The binder covers a patch of arsenate reductase where a short histidine- and proline-bearing loop runs into a helix, flanked by arginine-rich loops. All structures and effects on binding described here come from computational prediction, and none from laboratory measurement.

Target sequence: MSTLTLLHNPHCPTSVHALDALQHAGHEVTVRKYLLVAERLSEAEVRSLAERLQGDPPDALIRRDKKYKELGLDADGLDIDAVVAILVEHPALLQRPILDDGTAVMIGRPRTRAAEWAQTGRVS

Starting binder, a 68-residue minibinder: QKLKLRFVKAKFFESDGEKYLAVVYQANKHTYYYSFFFVDEKGNLEPLSKLIKADSEKEIWEYIEENQ

Here is the predicted structure of the unmutated complex.
Amino acid sequence: MSTLTLLHNPHCPTSVHALDALQHAGHEVTVRKYLLVAERLSEAEVRSLAERLQGDPPDALIRRDKKYKELGLDADGLDIDAVVAILVEHPALLQRPILDDGTAVMIGRPRTRAAEWAQTGRVS
Amino acid sequence: QKLKLRFVKAKFFESDGEKYLAVVYQANKHTYYYSFFFVDEKGNLEPLSKLIKADSEKEIWEYIEENQ
């Protein structure tokens, strides 16, 4: 059908489910394990994700988890420059999974969103 | 020829407001496998993937604890 890139965390149930659903549906999926040093996202790559993100504001790319709170980072409404700076410095704060079809980008949450993508082969 | 796995541990956890079960197996001294199940409101299990290979049990559990 089409080639998709999944920004993937193999220890996240939602990310694991998305990969399984896409592969089961027969999609050719390029997996990017962005937490590995060799597969980290560059500043330009993070900016591209934020600019192409559909359905959510750019700061939705940042997980507001325990690590975020421990770092004392600012709250909602971050602009793209701030999102990029945070995610380049702290890759573990990237929300996951992320589907990228080469044109559009979408966060694969809630979990059913990835199942819908598997049926259509499209991010948007 | 079948993959022989020894059950190691299963643990329920919550992530992003949903309940999951992680199940860990060991194939040999250096090789582990794990999978996740979604736990619905009635306690039924929905498998989320086939078995996933890991190099250590510690890596699996540390991630789960960091994401609760």

At the outset, binder F13, Y20, Y34, F36, L48, I52 and Y63 cover the target's stretch from P10 to H17, while binder D16, E46 and N67 reach target R109, R111 and R96, respectively. Each candidate mutates the incumbent, the best design so far, and is judged against it.

## Candidate 1: Y34G, Y63R

Binder Y34, on strand 3, hydrogen-bonds to the backbone of target P10; both it and helix residue Y63 rest against target H11. With Y34G and Y63R on the binder, predicted binding is sharply down, and the incumbent stays. No reliable pose emerges. Removing both rings probably leaves H11 poorly supported, though their effects cannot be separated.

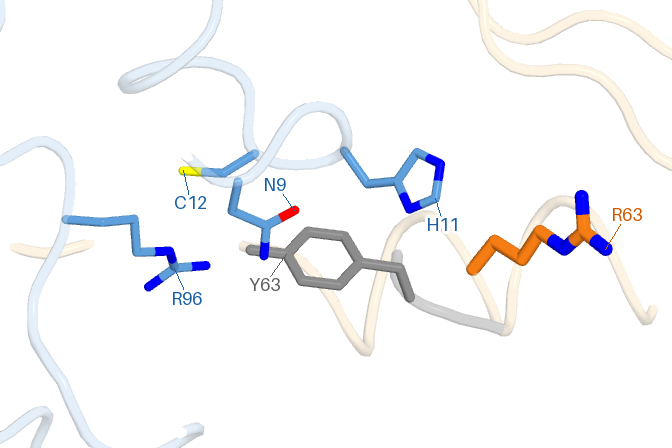
Y63R near target H11, C12 and R96, with the old side chain gray, the new one orange and target residues blue. Dashes in these pictures mark polar contacts in a single prediction; the discussion ignores those that don't recur across predictions.

## Candidate 2: F36Y, N67E

Binder F36, on strand 3, contacts target H11, P13 and V16, and helix residue N67 hydrogen-bonds to target R96. There is reason to expect that F36Y with N67E makes binding stronger, so this becomes the incumbent.

Y36 gives up V16 but adds a hydrogen bond to the H11 backbone. E67 forms salt bridges with target R63 and R96, hydrogen-bonds to N9 and R63, and lies against H11 and C12. Elsewhere, binder Y20 gains a hydrogen bond to target T14 and binder E65 pairs with target K66, while Y34 loses its bond to P10. Either mutation could account for the gain.

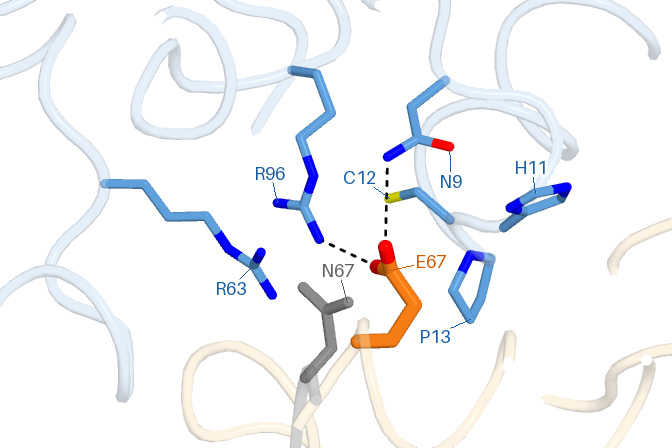
N67E among target N9, H11, C12, R63 and R96.

## Candidate 3: Y20L, E67W

Binder Y20, on strand 2, touches target P13 and T14, while E67 engages R63 and R96. The short version for Y20L with E67W: likely much worse binding. The model cannot place the binder with confidence. Losing the tyrosine hydroxyl, or putting a bulky neutral ring beside the arginines, may be responsible.

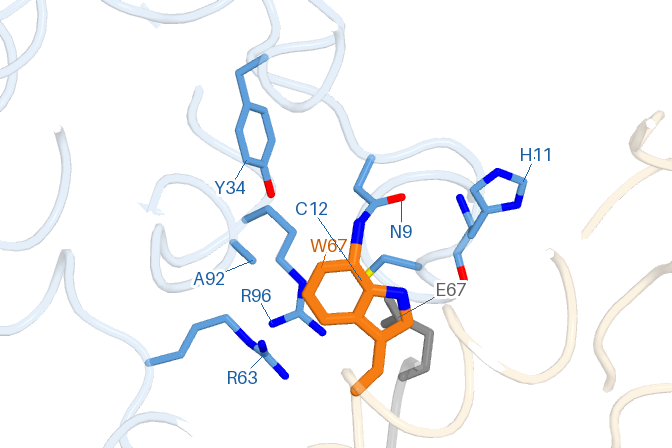
E67W near target H11, R63 and R96.

## Candidate 4: Y36F, K50N, E67W

Binder Y36 bonds to the target's H11 backbone, loop residue K50 grazes target D20, and E67 holds its arginine partners. With Y36F, K50N and E67W on the binder, modelled binding is far below the incumbent's. The pose is again uncertain. Sharing E67W with candidate 3 makes tryptophan a suspect, but the hydroxyl at 36 disappears too.

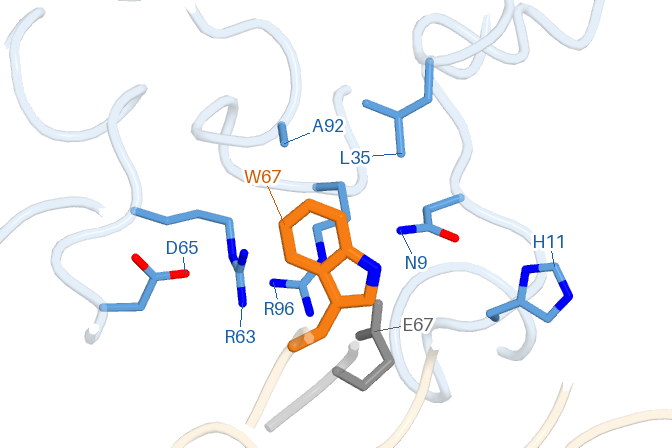
E67W beside target N9, H11, R63 and R96.

## Candidate 5: K50E, E65D

Binder K50 only brushes target D20, and helix residue E65 forms a salt bridge with target K66. The expectation is that K50E with E65D makes binding weaker, so neither is kept. E50 picks up a hydrogen bond to target H24, but D65 has no lasting partner. Aspartate may be too short to reach K66.

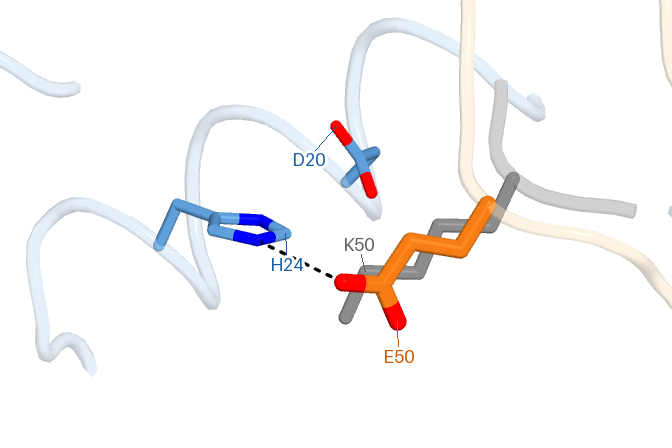
K50E with target D20 and H24.

## Candidate 6: E18Y, E67Y

Binder E18, on strand 2, has marginal contact with target T14, and E67 sits by R63 and R96. In short, E18Y with E67Y likely binds much worse, with no dependable pose. Another large ring at 67 accompanies a steep drop, suggesting limited room, although the second mutation clouds that reading.

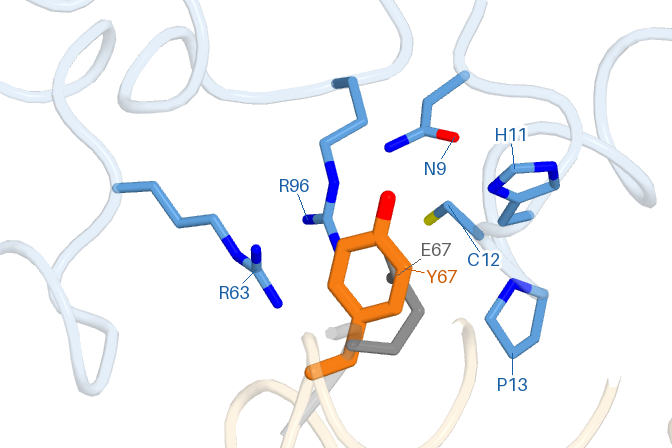
E67Y laid onto the earlier design's pose, near target H11, R63 and R96.

## Candidate 7: E18N

Binder E18, at the fringe of target T14, now changes alone. With E18N on the binder, predicted binding is down against the incumbent. N18 hydrogen-bonds to target R111, but the binder shifts. Its D16 loses salt bridges to target R63 and R96, and Y20 loses its bond to T14. These losses seem to outweigh the new contacts.

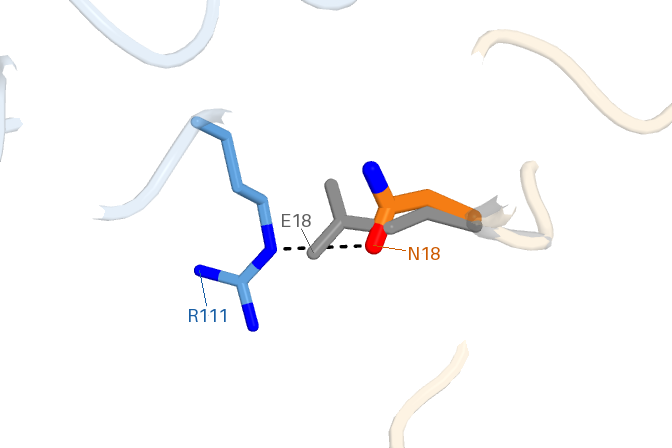
E18N by target R111, with the old binder laid onto the new pose.

## Candidate 8: E65Q

Binder E65 pairs with target K66. There is reason to expect that E65Q weakens binding, and the incumbent stands. Glutamine keeps the length but lacks the charge, and finds no steady contact. Taken with E65D, this suggests that the position needs both reach and negative charge.

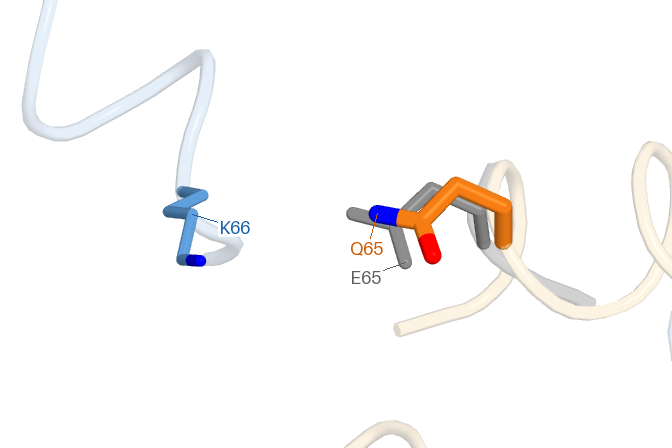
E65Q and target K66.

## Candidate 9: K50E

Binder K50, just within reach of target D20, is the only residue changed. The short version for K50E: likely worse binding. E50 hydrogen-bonds to target H24 and, through its backbone, to D20, yet the binder's Y20 lets go of T14 and its E65 of K66. Gains at this edge may come at the expense of more useful contacts. K50E could therefore also explain part of candidate 5's decline.

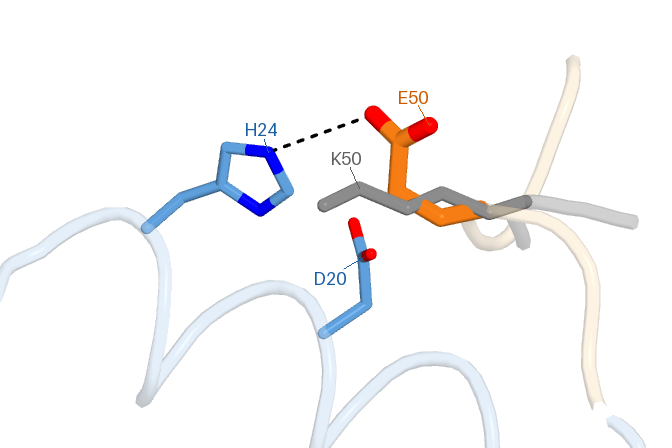
K50E beside target D20 and H24.

## Candidate 10: L48E

Binder L48, in a loop, lies against target P13 and H17. With L48E on the binder, computed binding is up, making this the new incumbent. E48 retains that packing and adds hydrogen bonding to H17 and a salt bridge with target R111. Glutamate probably suits the spot because its carbon stem can cover the proline while its carboxylate meets polar neighbors.

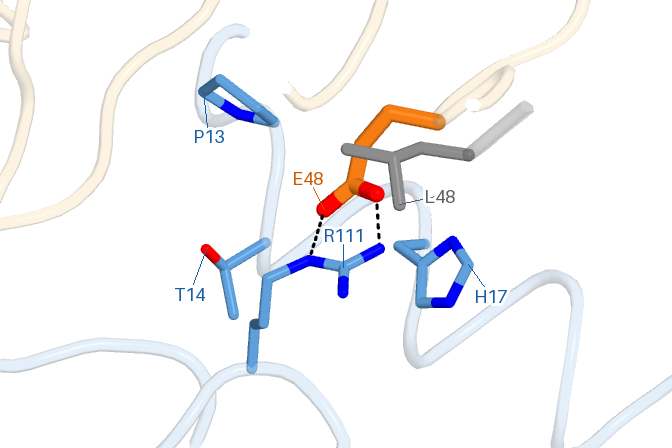
L48E among target P13, T14, H17 and R111.

## Candidate 11: F13M, Y34A, F38L

On the binder's strands, F13 contacts target P13, Y34 skims P10 and H11, and F38 rests on R111. F13M, Y34A and F38L together are expected to make binding far weaker, and all are dropped. None of the replacements holds a steady contact, and binder Y20 and Y36 lose their hydrogen bonds to the target. Flat rings may brace this face collectively.

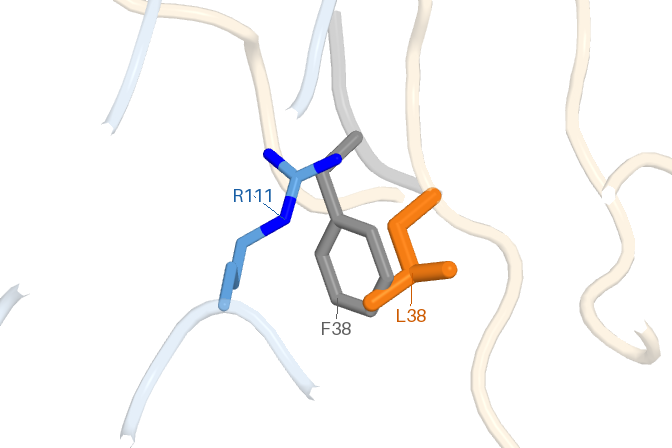
F38L and target R111.

## Candidate 12: A22V, F38W, E67N

Binder A22, on strand 2, has no regular target contact; F38 meets target R111, and E67 has a salt bridge with R96. The short version for A22V, F38W and E67N: likely better binding. All three pass into the incumbent.

V22 stays clear of the target, and W38 lies against R111, where a broader ring may suit the flat guanidinium group. N67, the original residue, hydrogen-bonds to R96, R63 and the H11 backbone. No mutation can be credited alone, but position 67 apparently does not require a charge.

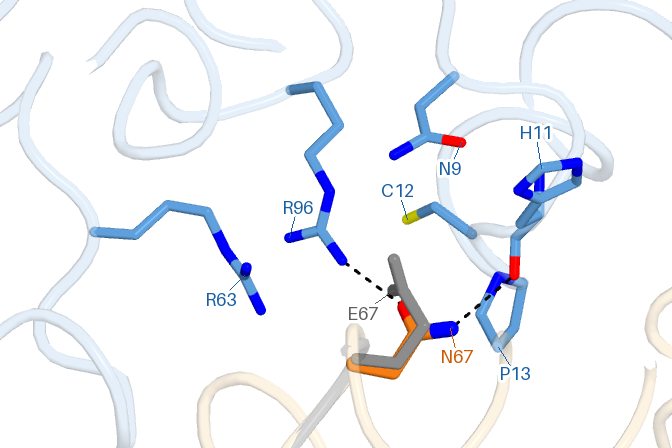
E67N among target H11, R63 and R96.

## Candidate 13: Y63N

Binder Y63 leans on target H11. With Y63N on the binder, predicted binding falls far below the incumbent's. N63 still touches H11 and even bonds to its backbone, while binder Q68 loses a backbone hydrogen bond with target K66. The tyrosine ring seems to offer support that a small amide cannot, consistent with candidate 1.

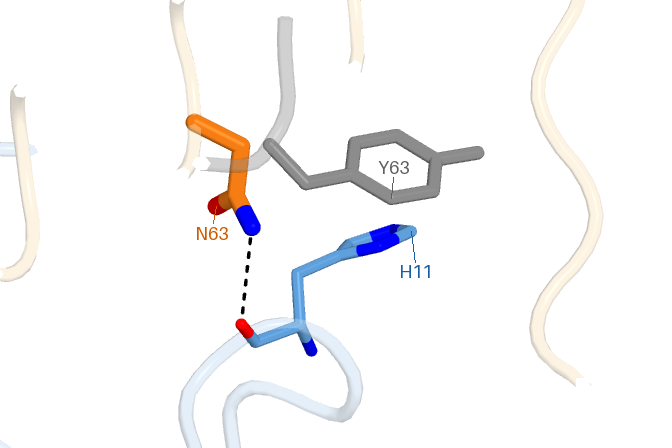
Y63N against target H11.

## Candidate 14: D16Q, Y20T, W38T

Binder loop residue D16 forms salt bridges with target R63, R96 and R109 and hydrogen-bonds to Q95. Y20 meets P13 and T14, and W38 meets R111. There is reason to expect that D16Q, Y20T and W38T make binding much weaker. No credible pose remains. Neutralizing an acid among arginines is a plausible cause, as is removing the rings.

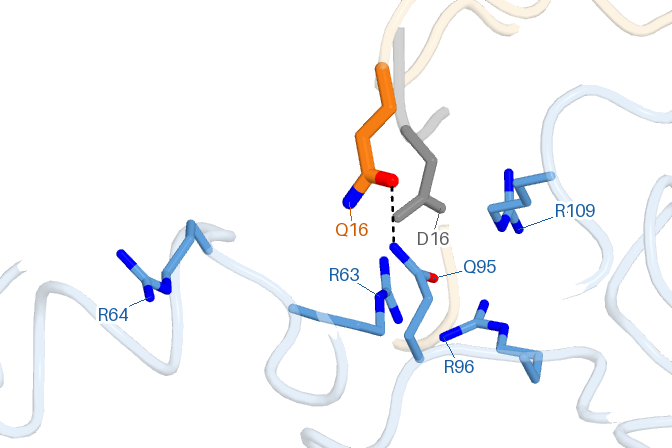
D16Q near target R63, Q95, R96 and R109.

## Candidate 15: S15E, Y36N, N67Q

Binder S15, on strand 1, sits at the margin of target R63 and R96. Y36 covers H11 and P13, and N67 bonds to H11, R63 and R96. In brief, S15E, Y36N and N67Q likely give much worse binding.

E15 pairs with target R109, N36 retains only P13, and Q67 keeps R96 but neither N36 nor Q67 bonds to the H11 backbone. The binder moves, pulling F13 off P13 and D16 off R63 and Q95. Losing its anchors at H11 may let it slide.

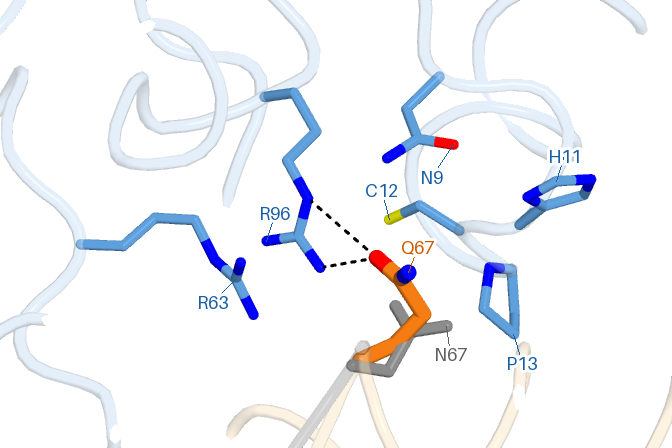
N67Q near target H11, C12 and R96.

## Candidate 16: N67H

Binder N67 links target H11, R63 and R96. With N67H on the binder, modelled binding is steeply down, and the incumbent holds. H67 bonds to R96 and the backbones of H11 and C12, but both it and binder E66 lose backbone hydrogen bonds to R63. A ring here may displace the end of the helix, though the contacts hardly explain so large a drop.

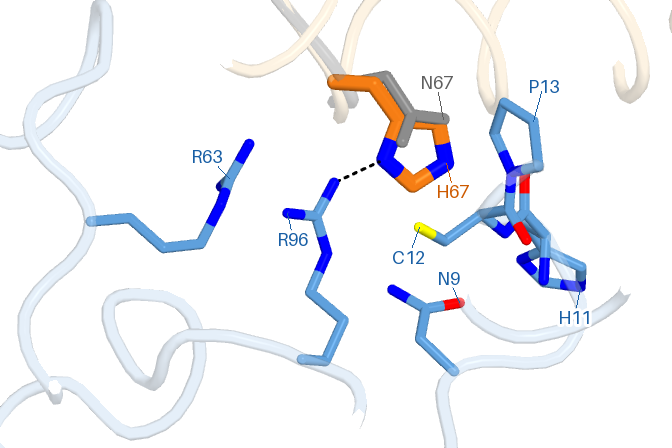
N67H among target H11, C12, R63 and R96.

## Candidate 17: E46L

Binder E46, on strand 4, forms a salt bridge with target R111. E46L is expected to make binding far weaker and is not retained. Leucine scarcely reaches R111, and the pose changes: binder E18 pairs with that arginine, F13 leaves P13, and D16 leaves R63 and Q95. The original salt bridge probably helps position the whole binder.

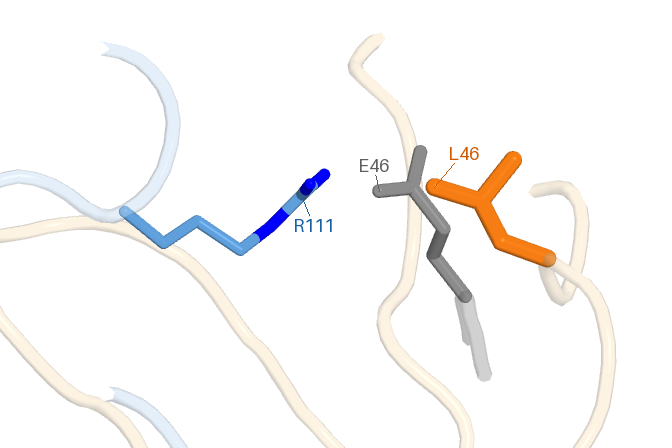
E46L and target R111.

## The resulting design

Candidate 12 is the best overall, with a confidently modelled interface and predicted binding far better than the start. It carries A22V, F36Y, F38W and L48E, with position 67 back at asparagine.

Final sequence: QKLKLRFVKAKFFESDGEKYLVVVYQANKHTYYYSYFWVDEKGNLEPESKLIKADSEKEIWEYIEENQ

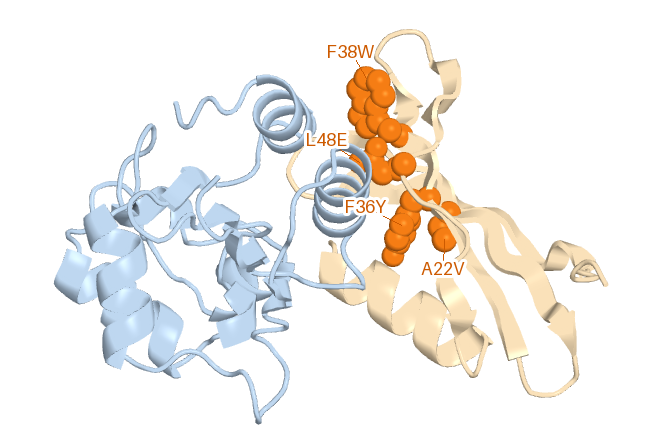
The final complex, with the target pale blue, the binder pale orange and side chains that differ from the start as orange spheres.

## What the target wants

The predictions favor aromatic cover for target H11 and P13, supplied by binder F13, Y20, Y36 and Y63, with the hydroxyls of Y20 and Y36 available for hydrogen bonds. Of these, only Y63 is tested alone. Binder I52 adds nonpolar contact with target V16.

Around that core, they favor acids facing the target's basic residues: binder D16 among R63, R96 and R109, E46 and E48 at R111, and E65 at K66. Single mutations support all three glutamates. An aromatic at binder 38 also suits R111, and position 67 does best with asparagine or glutamate.

The predictions argue against rings at binder 67, stripping the aromatic face, neutralizing E46 or E65, and making peripheral changes such as E18N or K50E, whose new hydrogen bonds come with losses elsewhere.